The starting design is a nanobody against a RidA family protein from Pseudomonadota. All structures and binding outcomes described here are computed, not measured.

Target sequence: MTSLQNALAATVLVLCTSGGAMAQAVIHNQDDANSPFAGSVIVPPGYTTYYISGSGPTVTNLNAPKDSIESFGDTATQTRTTLEGLKAKMEKLGVGFGDVVQARVYLAADPMNGGKMNPAAMNATWKTFFGTTAQPNKPARATIEAANLVKRGALVEIEFVAAKMVTPKR

Starting nanobody: QVQLQESGGGLVQPGGSLRLSCAASGSISSINKMGWYRQAPGKQRELVAAIYSDGFTIYADSVKGRFTISRDNAKNTVYLQMNSLKPEDTAVYYCTATDFAKRKTYWGQGTQVTVSS

Modelled complex:
Amino acid sequence: MTSLQNALAATVLVLCTSGGAMAQAVIHNQDDANSPFAGSVIVPPGYTTYYISGSGPTVTNLNAPKDSIESFGDTATQTRTTLEGLKAKMEKLGVGFGDVVQARVYLAADPMNGGKMNPAAMNATWKTFFGTTAQPNKPARATIEAANLVKRGALVEIEFVAAKMVTPKR
Amino acid sequence: QVQLQESGGGLVQPGGSLRLSCAASGSISSINKMGWYRQAPGKQRELVAAIYSDGFTIYADSVKGRFTISRDNAKNTVYLQMNSLKPEDTAVYYCTATDFAKRKTYWGQGTQVTVSS
């Protein structure tokens, strides 16, 4: 009597454990708390990939000339408005910053930083959007200095790839 | 045309606190950002913290959680509260003010902070 009930319970437990075909989570390898990016990001099968076109800054000073550094602000200001714009664009796609798996940051020389790119200001701003208590995930990321950006007055352009598990309907 | 007057530097033991102040005067109505940089001997000058006219703040990693930037708009003064000071914080600290329209950053003369036992 007892051994048969134990055999059935063991069978159920084995089936439950062997039935672990649930989708695996995205793995953000980001053990360095001070780093603005993950060392790597691993996307398992079953995720939809979103390629999100590079975005630049929006105007913060309407009194400055159109398409000028002065109208968009310094590197930190341009990073903030670029990320705010990306957040809004991504919301229309149904993805958030926690879904970003890869980022590319393109910086131009900042005349308010001695004519050099300002990765410190970009990173300080970036960390208000990624790796926070409210949004702990970080993407894999590269940052380079470009000779120019296409939009006049832009010091920052940011390009994202996101991945999210989308449950089919109908 | 913008003058910056720093105060509050000095010698302090590790784990101690200091509060730096920087008062701006002159043609200040168009200043978009104020902040603090520091330079230790033999090192490049680095950002410490900045505060924008809309209240947005940024911090260097090395000071985040220990330092707090704030401002009093009525006095055109920014403050840097520096807590849990470490020997690595030893540097000359410079106040800055930036006018985006003029592409001009104004610098204070610097104030020495020394963290030593």

Numbering runs sequentially along each chain, with no antibody scheme applied. The binder's Lys33 (CDR1) forms a salt bridge with target Asp74, to which Tyr52 (CDR2) also hydrogen-bonds. Elsewhere in CDR2, Asp54 pairs with target Arg80, Phe56 rests on Arg80 and Thr125, and Ile58 covers Ala121, Ala124 and Thr125. Framework Asp61 pairs with target Lys127. In CDR3, Thr98 touches target Met112, Phe100 lies across Gly73, Asp74 and Met112, and Arg103 leans on Ile69 while pairing with Glu70.

Each mutant is built from and compared with the template, the best design so far. Swapped residues always belong to the binder.

## Lys33→Tyr

With Lys33→Tyr, this binder is predicted to grip the target far worse. Lysine's salt bridge to target Asp74 is unavailable to tyrosine, and the mutant has no reliable pose. The bulky ring may also fit poorly in this polar spot. The template keeps its lysine.

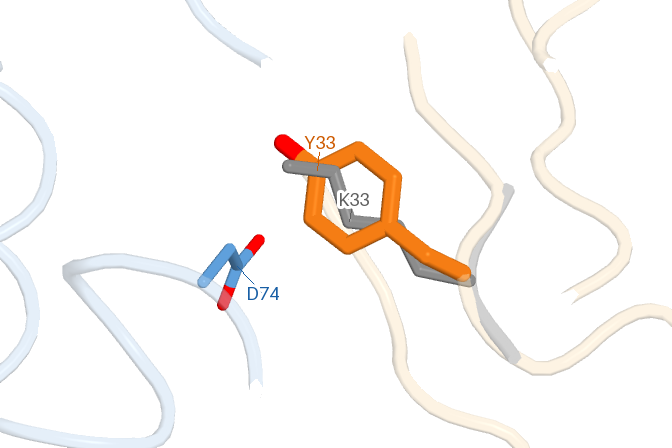
Lys33→Tyr near target Asp74, overlaid on the template's pose, with the old side chain gray, the new one orange and target residues blue. Dashes in these pictures mark polar contacts in a single prediction; the text goes by what most predictions agree on, which may be fewer bonds.

## Phe56→Leu and Tyr59→Pro

Swapping in Phe56→Leu and Tyr59→Pro leaves a much weaker predicted binder, whose placement is uncertain. Leucine lacks the flat face that Phe56 lays on target Arg80 and Thr125. Tyr59 only grazes target Ala124, but proline could distort the backbone there. Neither swap is kept.

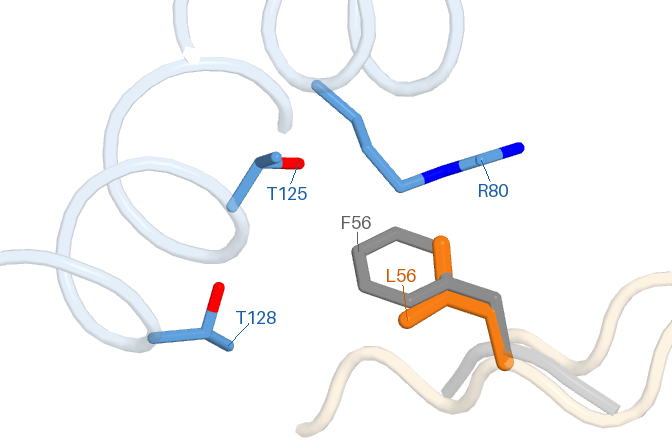
Phe56→Leu near target Arg80, Thr125 and Thr128, overlaid on the template's pose.

## Tyr59→Leu and Phe100→Thr

Against the target, Tyr59→Leu with Phe100→Thr makes for a far worse binder in the prediction. No dependable pose emerges. Threonine is probably too small to cover target Gly73, Asp74 and Met112 as Phe100 does, though the swap at the peripheral Tyr59 may contribute. The template stands.

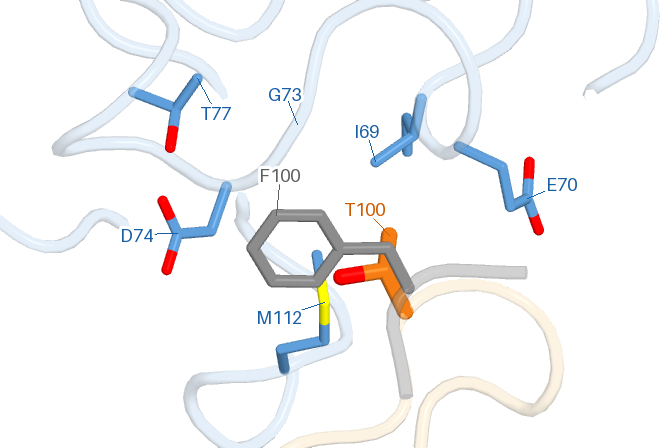
Phe100→Thr among target residues including Gly73, Asp74 and Met112.

## Phe56→Tyr and Arg103→Lys

With Phe56→Tyr and Arg103→Lys, the modelled grip is much poorer. Both swaps look conservative, yet the binder no longer settles into a clear position. Tyrosine adds a hydroxyl near target Arg80 and Thr125, and lysine offers Glu70 fewer hydrogen-bond donors than arginine. Either could matter, and both are dropped.

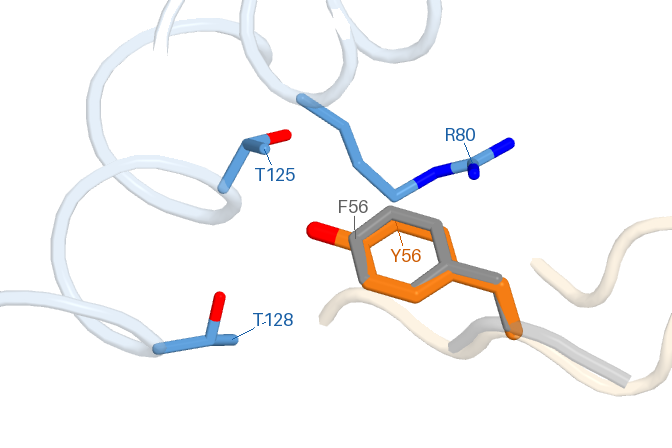
Phe56→Tyr near target Arg80, Thr125 and Thr128, overlaid on the template's pose.

## Ala101→Ile and Arg103→His

Swapping in Ala101→Ile and Arg103→His gives a weaker predicted binder, without a trustworthy pose. Histidine is shorter than arginine and mostly neutral, so it is unlikely to sustain the salt bridge to target Glu70. Isoleucine adds bulk where alanine just brushes that glutamate. The template is unchanged.

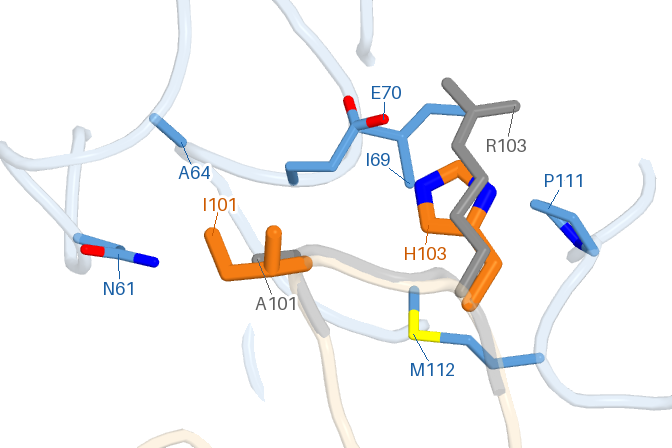
Arg103→His and Ala101→Ile near target Ile69, Glu70, Pro111 and Met112.

## Thr98→Ile

Thr98→Ile makes for a worse binder in the calculation. Thr98 sits against target Met112, which would seem to welcome a more hydrophobic neighbour, but the mutant's pose is unresolved. Threonine's small size or its hydroxyl may be what counts, and it stays.

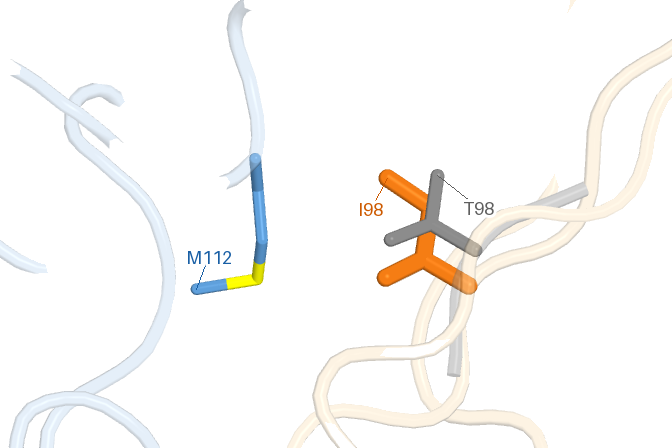
Thr98→Ile beside target Met112.

## Lys33→Asn and Tyr52→Glu

With Lys33→Asn and Tyr52→Glu, this binder is expected to grip better. Asn33 trades the salt bridge to target Asp74 for hydrogen bonds to both Asp74 and Thr77. Glu52 gives up tyrosine's hold on Asp74, hydrogen-bonds to Thr77 and pairs with Arg80, packing against both.

Phe56 also gains contact with target Thr128, and Phe100 with Glu70 and Thr77, which suggests that the smaller side chains let the binder sit closer. The credit belongs to the pair, and this mutant becomes the template.

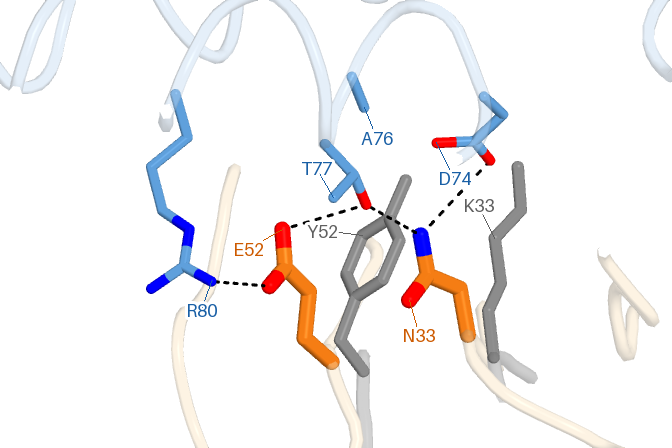
Tyr52→Glu and Lys33→Asn facing target Asp74, Ala76, Thr77 and Arg80.

## Thr98→Gln and Phe100→Gln

Swapping in Thr98→Gln and Phe100→Gln leaves the binder far weaker by prediction, with no well-defined pose. In the template, Phe100 spans target Glu70, Gly73, Asp74, Thr77 and Met112, and Thr98 also meets Met112. Two flexible polar chains probably cannot replace that packing. Neither is carried forward.

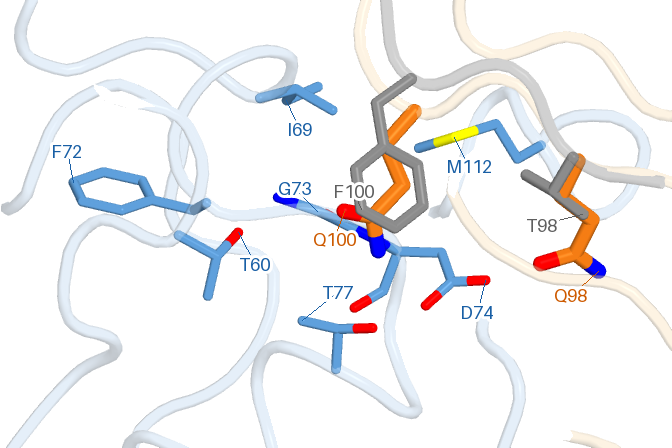
Phe100→Gln and Thr98→Gln near target Gly73, Asp74, Thr77 and Met112, overlaid on the template's pose.

## Asp99→Ala

Against the target, Asp99→Ala makes for a better predicted binder. The contacts do not explain it: this CDR3 position only skims target Met112 before and after, and Glu52 even loses its packing on Thr77. Removing a negative charge near the target's acidic patch might help, as might a change in loop shape. Ala99 joins the template.

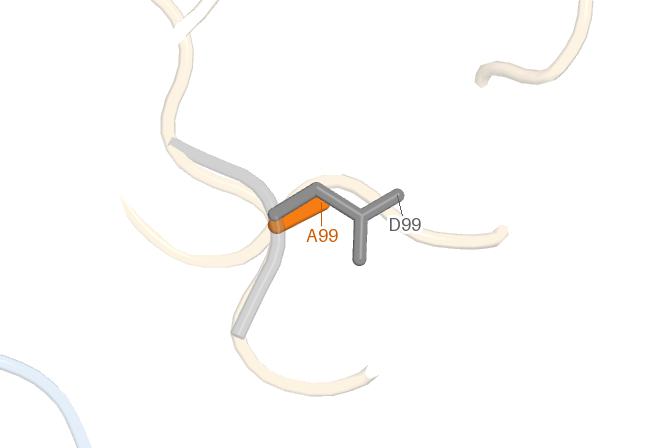
Asp99→Ala, with no target residue near enough to be drawn.

## Ile28→Thr and Glu52→Gln

With Ile28→Thr and Glu52→Gln, the computed grip improves. Position 28, in CDR1, makes no lasting target contact with either side chain. Gln52 replaces glutamate's salt bridge to target Arg80 and hydrogen bond to Thr77 with a hydrogen bond to Arg80. Since Asp54 already pairs with that arginine, a neutral partner may be easier to bury, although the two swaps are not tested separately. Both enter the template.

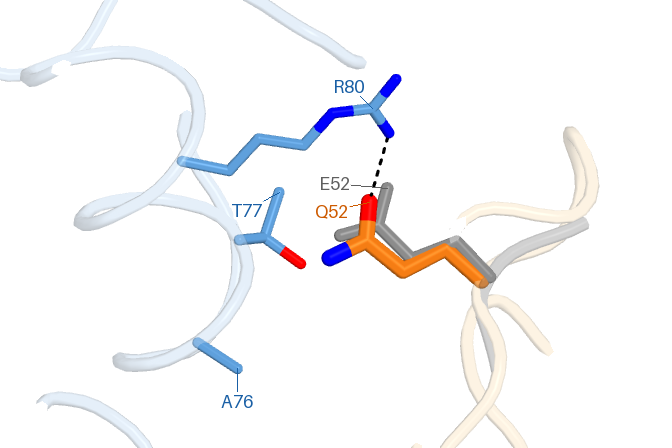
Glu52→Gln near target Ala76, Thr77 and Arg80.

## Ile58→Asp and Lys104→Met

Swapping in Ile58→Asp and Lys104→Met yields a much weaker predicted binder that cannot be placed with confidence. Ile58 rests on target Ala124 and Thr125, where a carboxylate would likely shed water without finding a charged partner. Lys104 scarcely reaches target Met112, so its part is unclear. Both swaps are discarded.

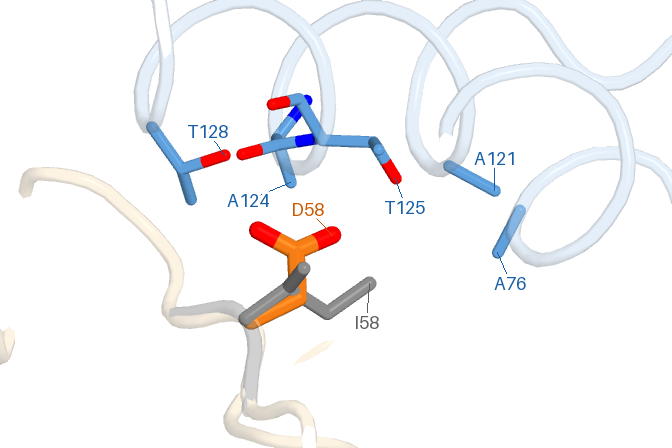
Ile58→Asp near target Ala121, Ala124 and Thr125, overlaid on the template's pose.

## Arg103→Phe and Thr105→Ala

Arg103→Phe with Thr105→Ala makes for a far worse modelled binder, with no settled pose. In the current template, Arg103 lies against target Pro111 and pairs with Glu70, while Thr105 hydrogen-bonds to the backbone of Met112. The swaps remove both the charge and the hydroxyl, plausibly loosening CDR3. The template holds.

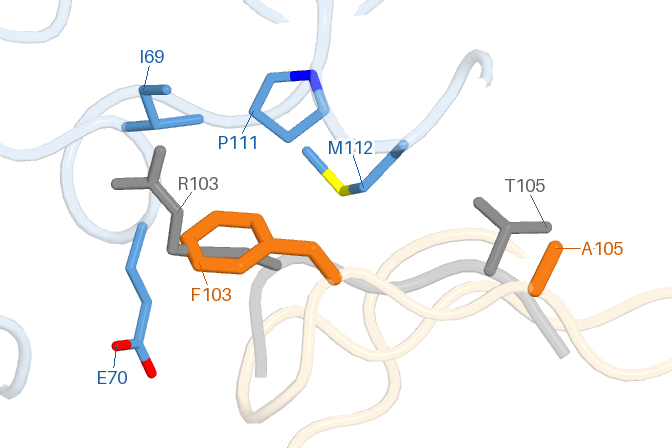
Arg103→Phe and Thr105→Ala near target Ile69, Glu70, Pro111 and Met112.

## Phe100→Tyr and Thr105→Val

With Phe100→Tyr and Thr105→Val, the predicted grip is far worse. Tyr100 adds hydrogen bonds to target Asp74 and Thr77, and its packing shifts from Thr77 to Met112. Gln52 also gains a bond to Thr77. Val105, however, can only rest against Met112, losing threonine's bond to the backbone. The new bonds apparently do not make up for that loss or for burying the tyrosine hydroxyl. Neither swap is adopted.

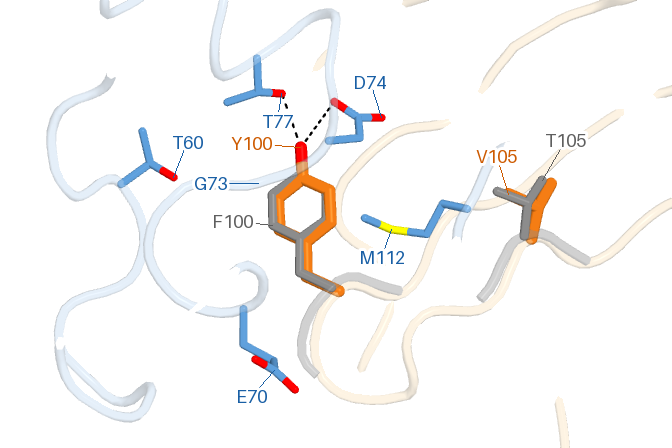
Phe100→Tyr and Thr105→Val near target Asp74, Thr77 and Met112.

## Ile58→Asn

Swapping in Ile58→Asn leaves a much weaker binder in the model. Asparagine still touches target Ala124 but loses Thr125, and the binder's Asp61 stops packing on Lys127. This lone swap suggests that the helix surface here needs a nonpolar partner, in keeping with the earlier aspartate mutant. Ile58 stays.

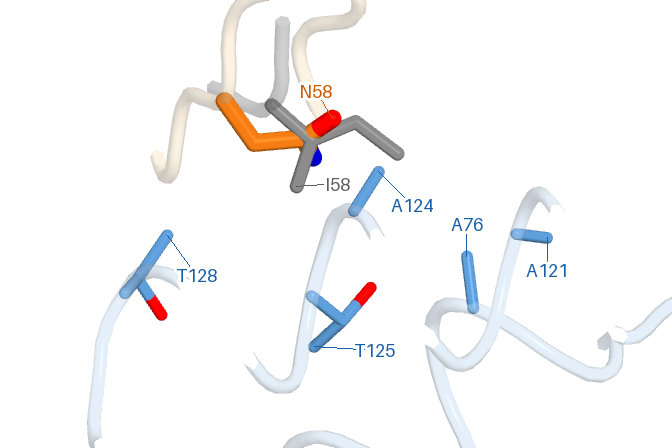
Ile58→Asn facing target Ala121, Ala124, Thr125 and Thr128.

## Asn33→Thr and Phe56→Arg

Against the target, Asn33→Thr with Phe56→Arg makes for a far worse predicted binder, and its position is ambiguous. Threonine may be too short to bridge target Asp74 and Thr77. Arginine replaces the ring lying on Arg80, Thr125 and Thr128 with a charge that could repel Arg80. The template is retained.

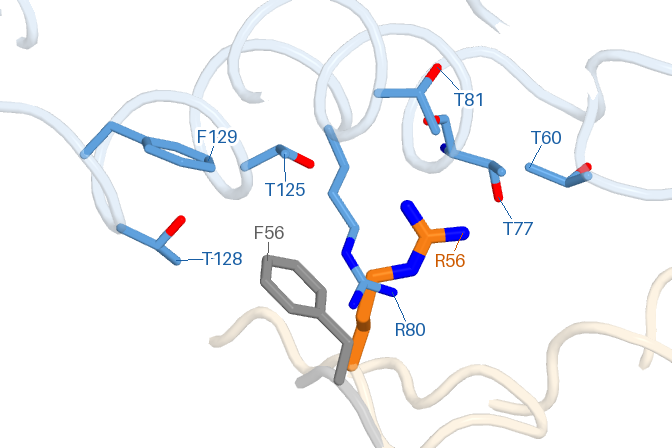
Phe56→Arg near target Arg80, Thr125 and Thr128, overlaid on the template's pose.

## Asp54→Pro and Phe56→Lys

With Asp54→Pro and Phe56→Lys, this binder is computed to grip far worse, and no convincing pose appears. Proline removes the salt bridge to target Arg80 and may bend the CDR2 turn. Lysine brings a like charge toward that same arginine in place of aromatic packing. Both are set aside.

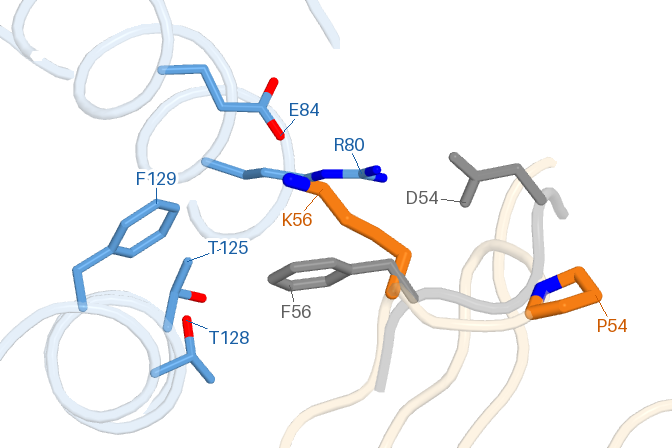
Phe56→Lys and Asp54→Pro near target Arg80, Glu84 and Thr128, overlaid on the template's pose.

## Phe100→Tyr and Arg103→Lys

Swapping in Phe100→Tyr and Arg103→Lys produces a weaker predicted binder. Tyr100 again hydrogen-bonds to target Asp74 and Thr77, Gln52 bonds to Thr77, and Ala101 now meets Glu70. Lys103 lies on Ile69 and Pro111 but makes no salt bridge to Glu70. That loss is a plausible cause, though tyrosine is never tried alone and may share the blame. The template stays as it is.

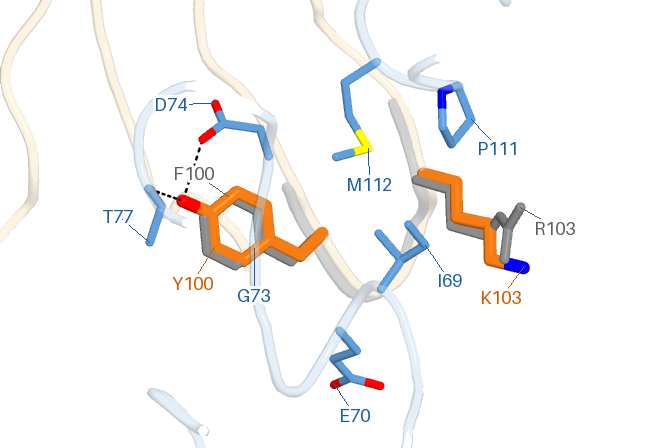
Phe100→Tyr and Arg103→Lys near target Glu70, Asp74, Thr77 and Pro111.

## The resulting design

The best design carries Ile28→Thr, Lys33→Asn, Tyr52→Gln and Asp99→Ala. It is predicted to bind far better than the start, with a confidently modelled interface.

Final nanobody: QVQLQESGGGLVQPGGSLRLSCAASGSTSSINNMGWYRQAPGKQRELVAAIQSDGFTIYADSVKGRFTISRDNAKNTVYLQMNSLKPEDTAVYYCTATAFAKRKTYWGQGTQVTVSS

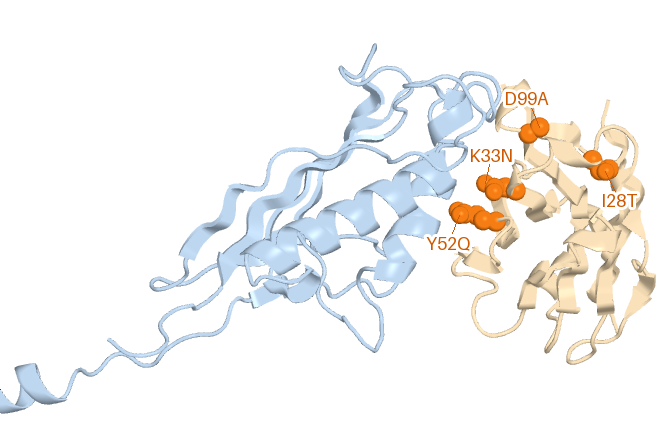
The whole final complex, with the target pale blue, the binder pale orange and the side chains that differ from the start as orange spheres.

## What this target wants

The predictions favor compact, neutral hydrogen-bonding side chains facing target Asp74, Thr77 and Arg80, supplied by the binder's Asn33 and Gln52. Nonpolar packing surrounds them: Phe56 on Arg80, Thr125 and Thr128, Ile58 on Ala124 and Thr125, and Phe100 across Glu70, Gly73, Asp74 and Thr77.

The favored design also keeps salt bridges from Asp54 to target Arg80, Asp61 to Lys127 and Arg103 to Glu70. Beside target Met112 it has threonines at 98, for packing, and 105, for a backbone hydrogen bond, with alanine preferred over aspartate at 99.

Single swaps argue against tyrosine at 33, a polar residue at 58 and isoleucine at 98. Every mutant that replaces Phe56, Phe100, Arg103 or Thr105 is also predicted to bind worse, even with a close chemical relative, though that evidence comes entirely from paired swaps.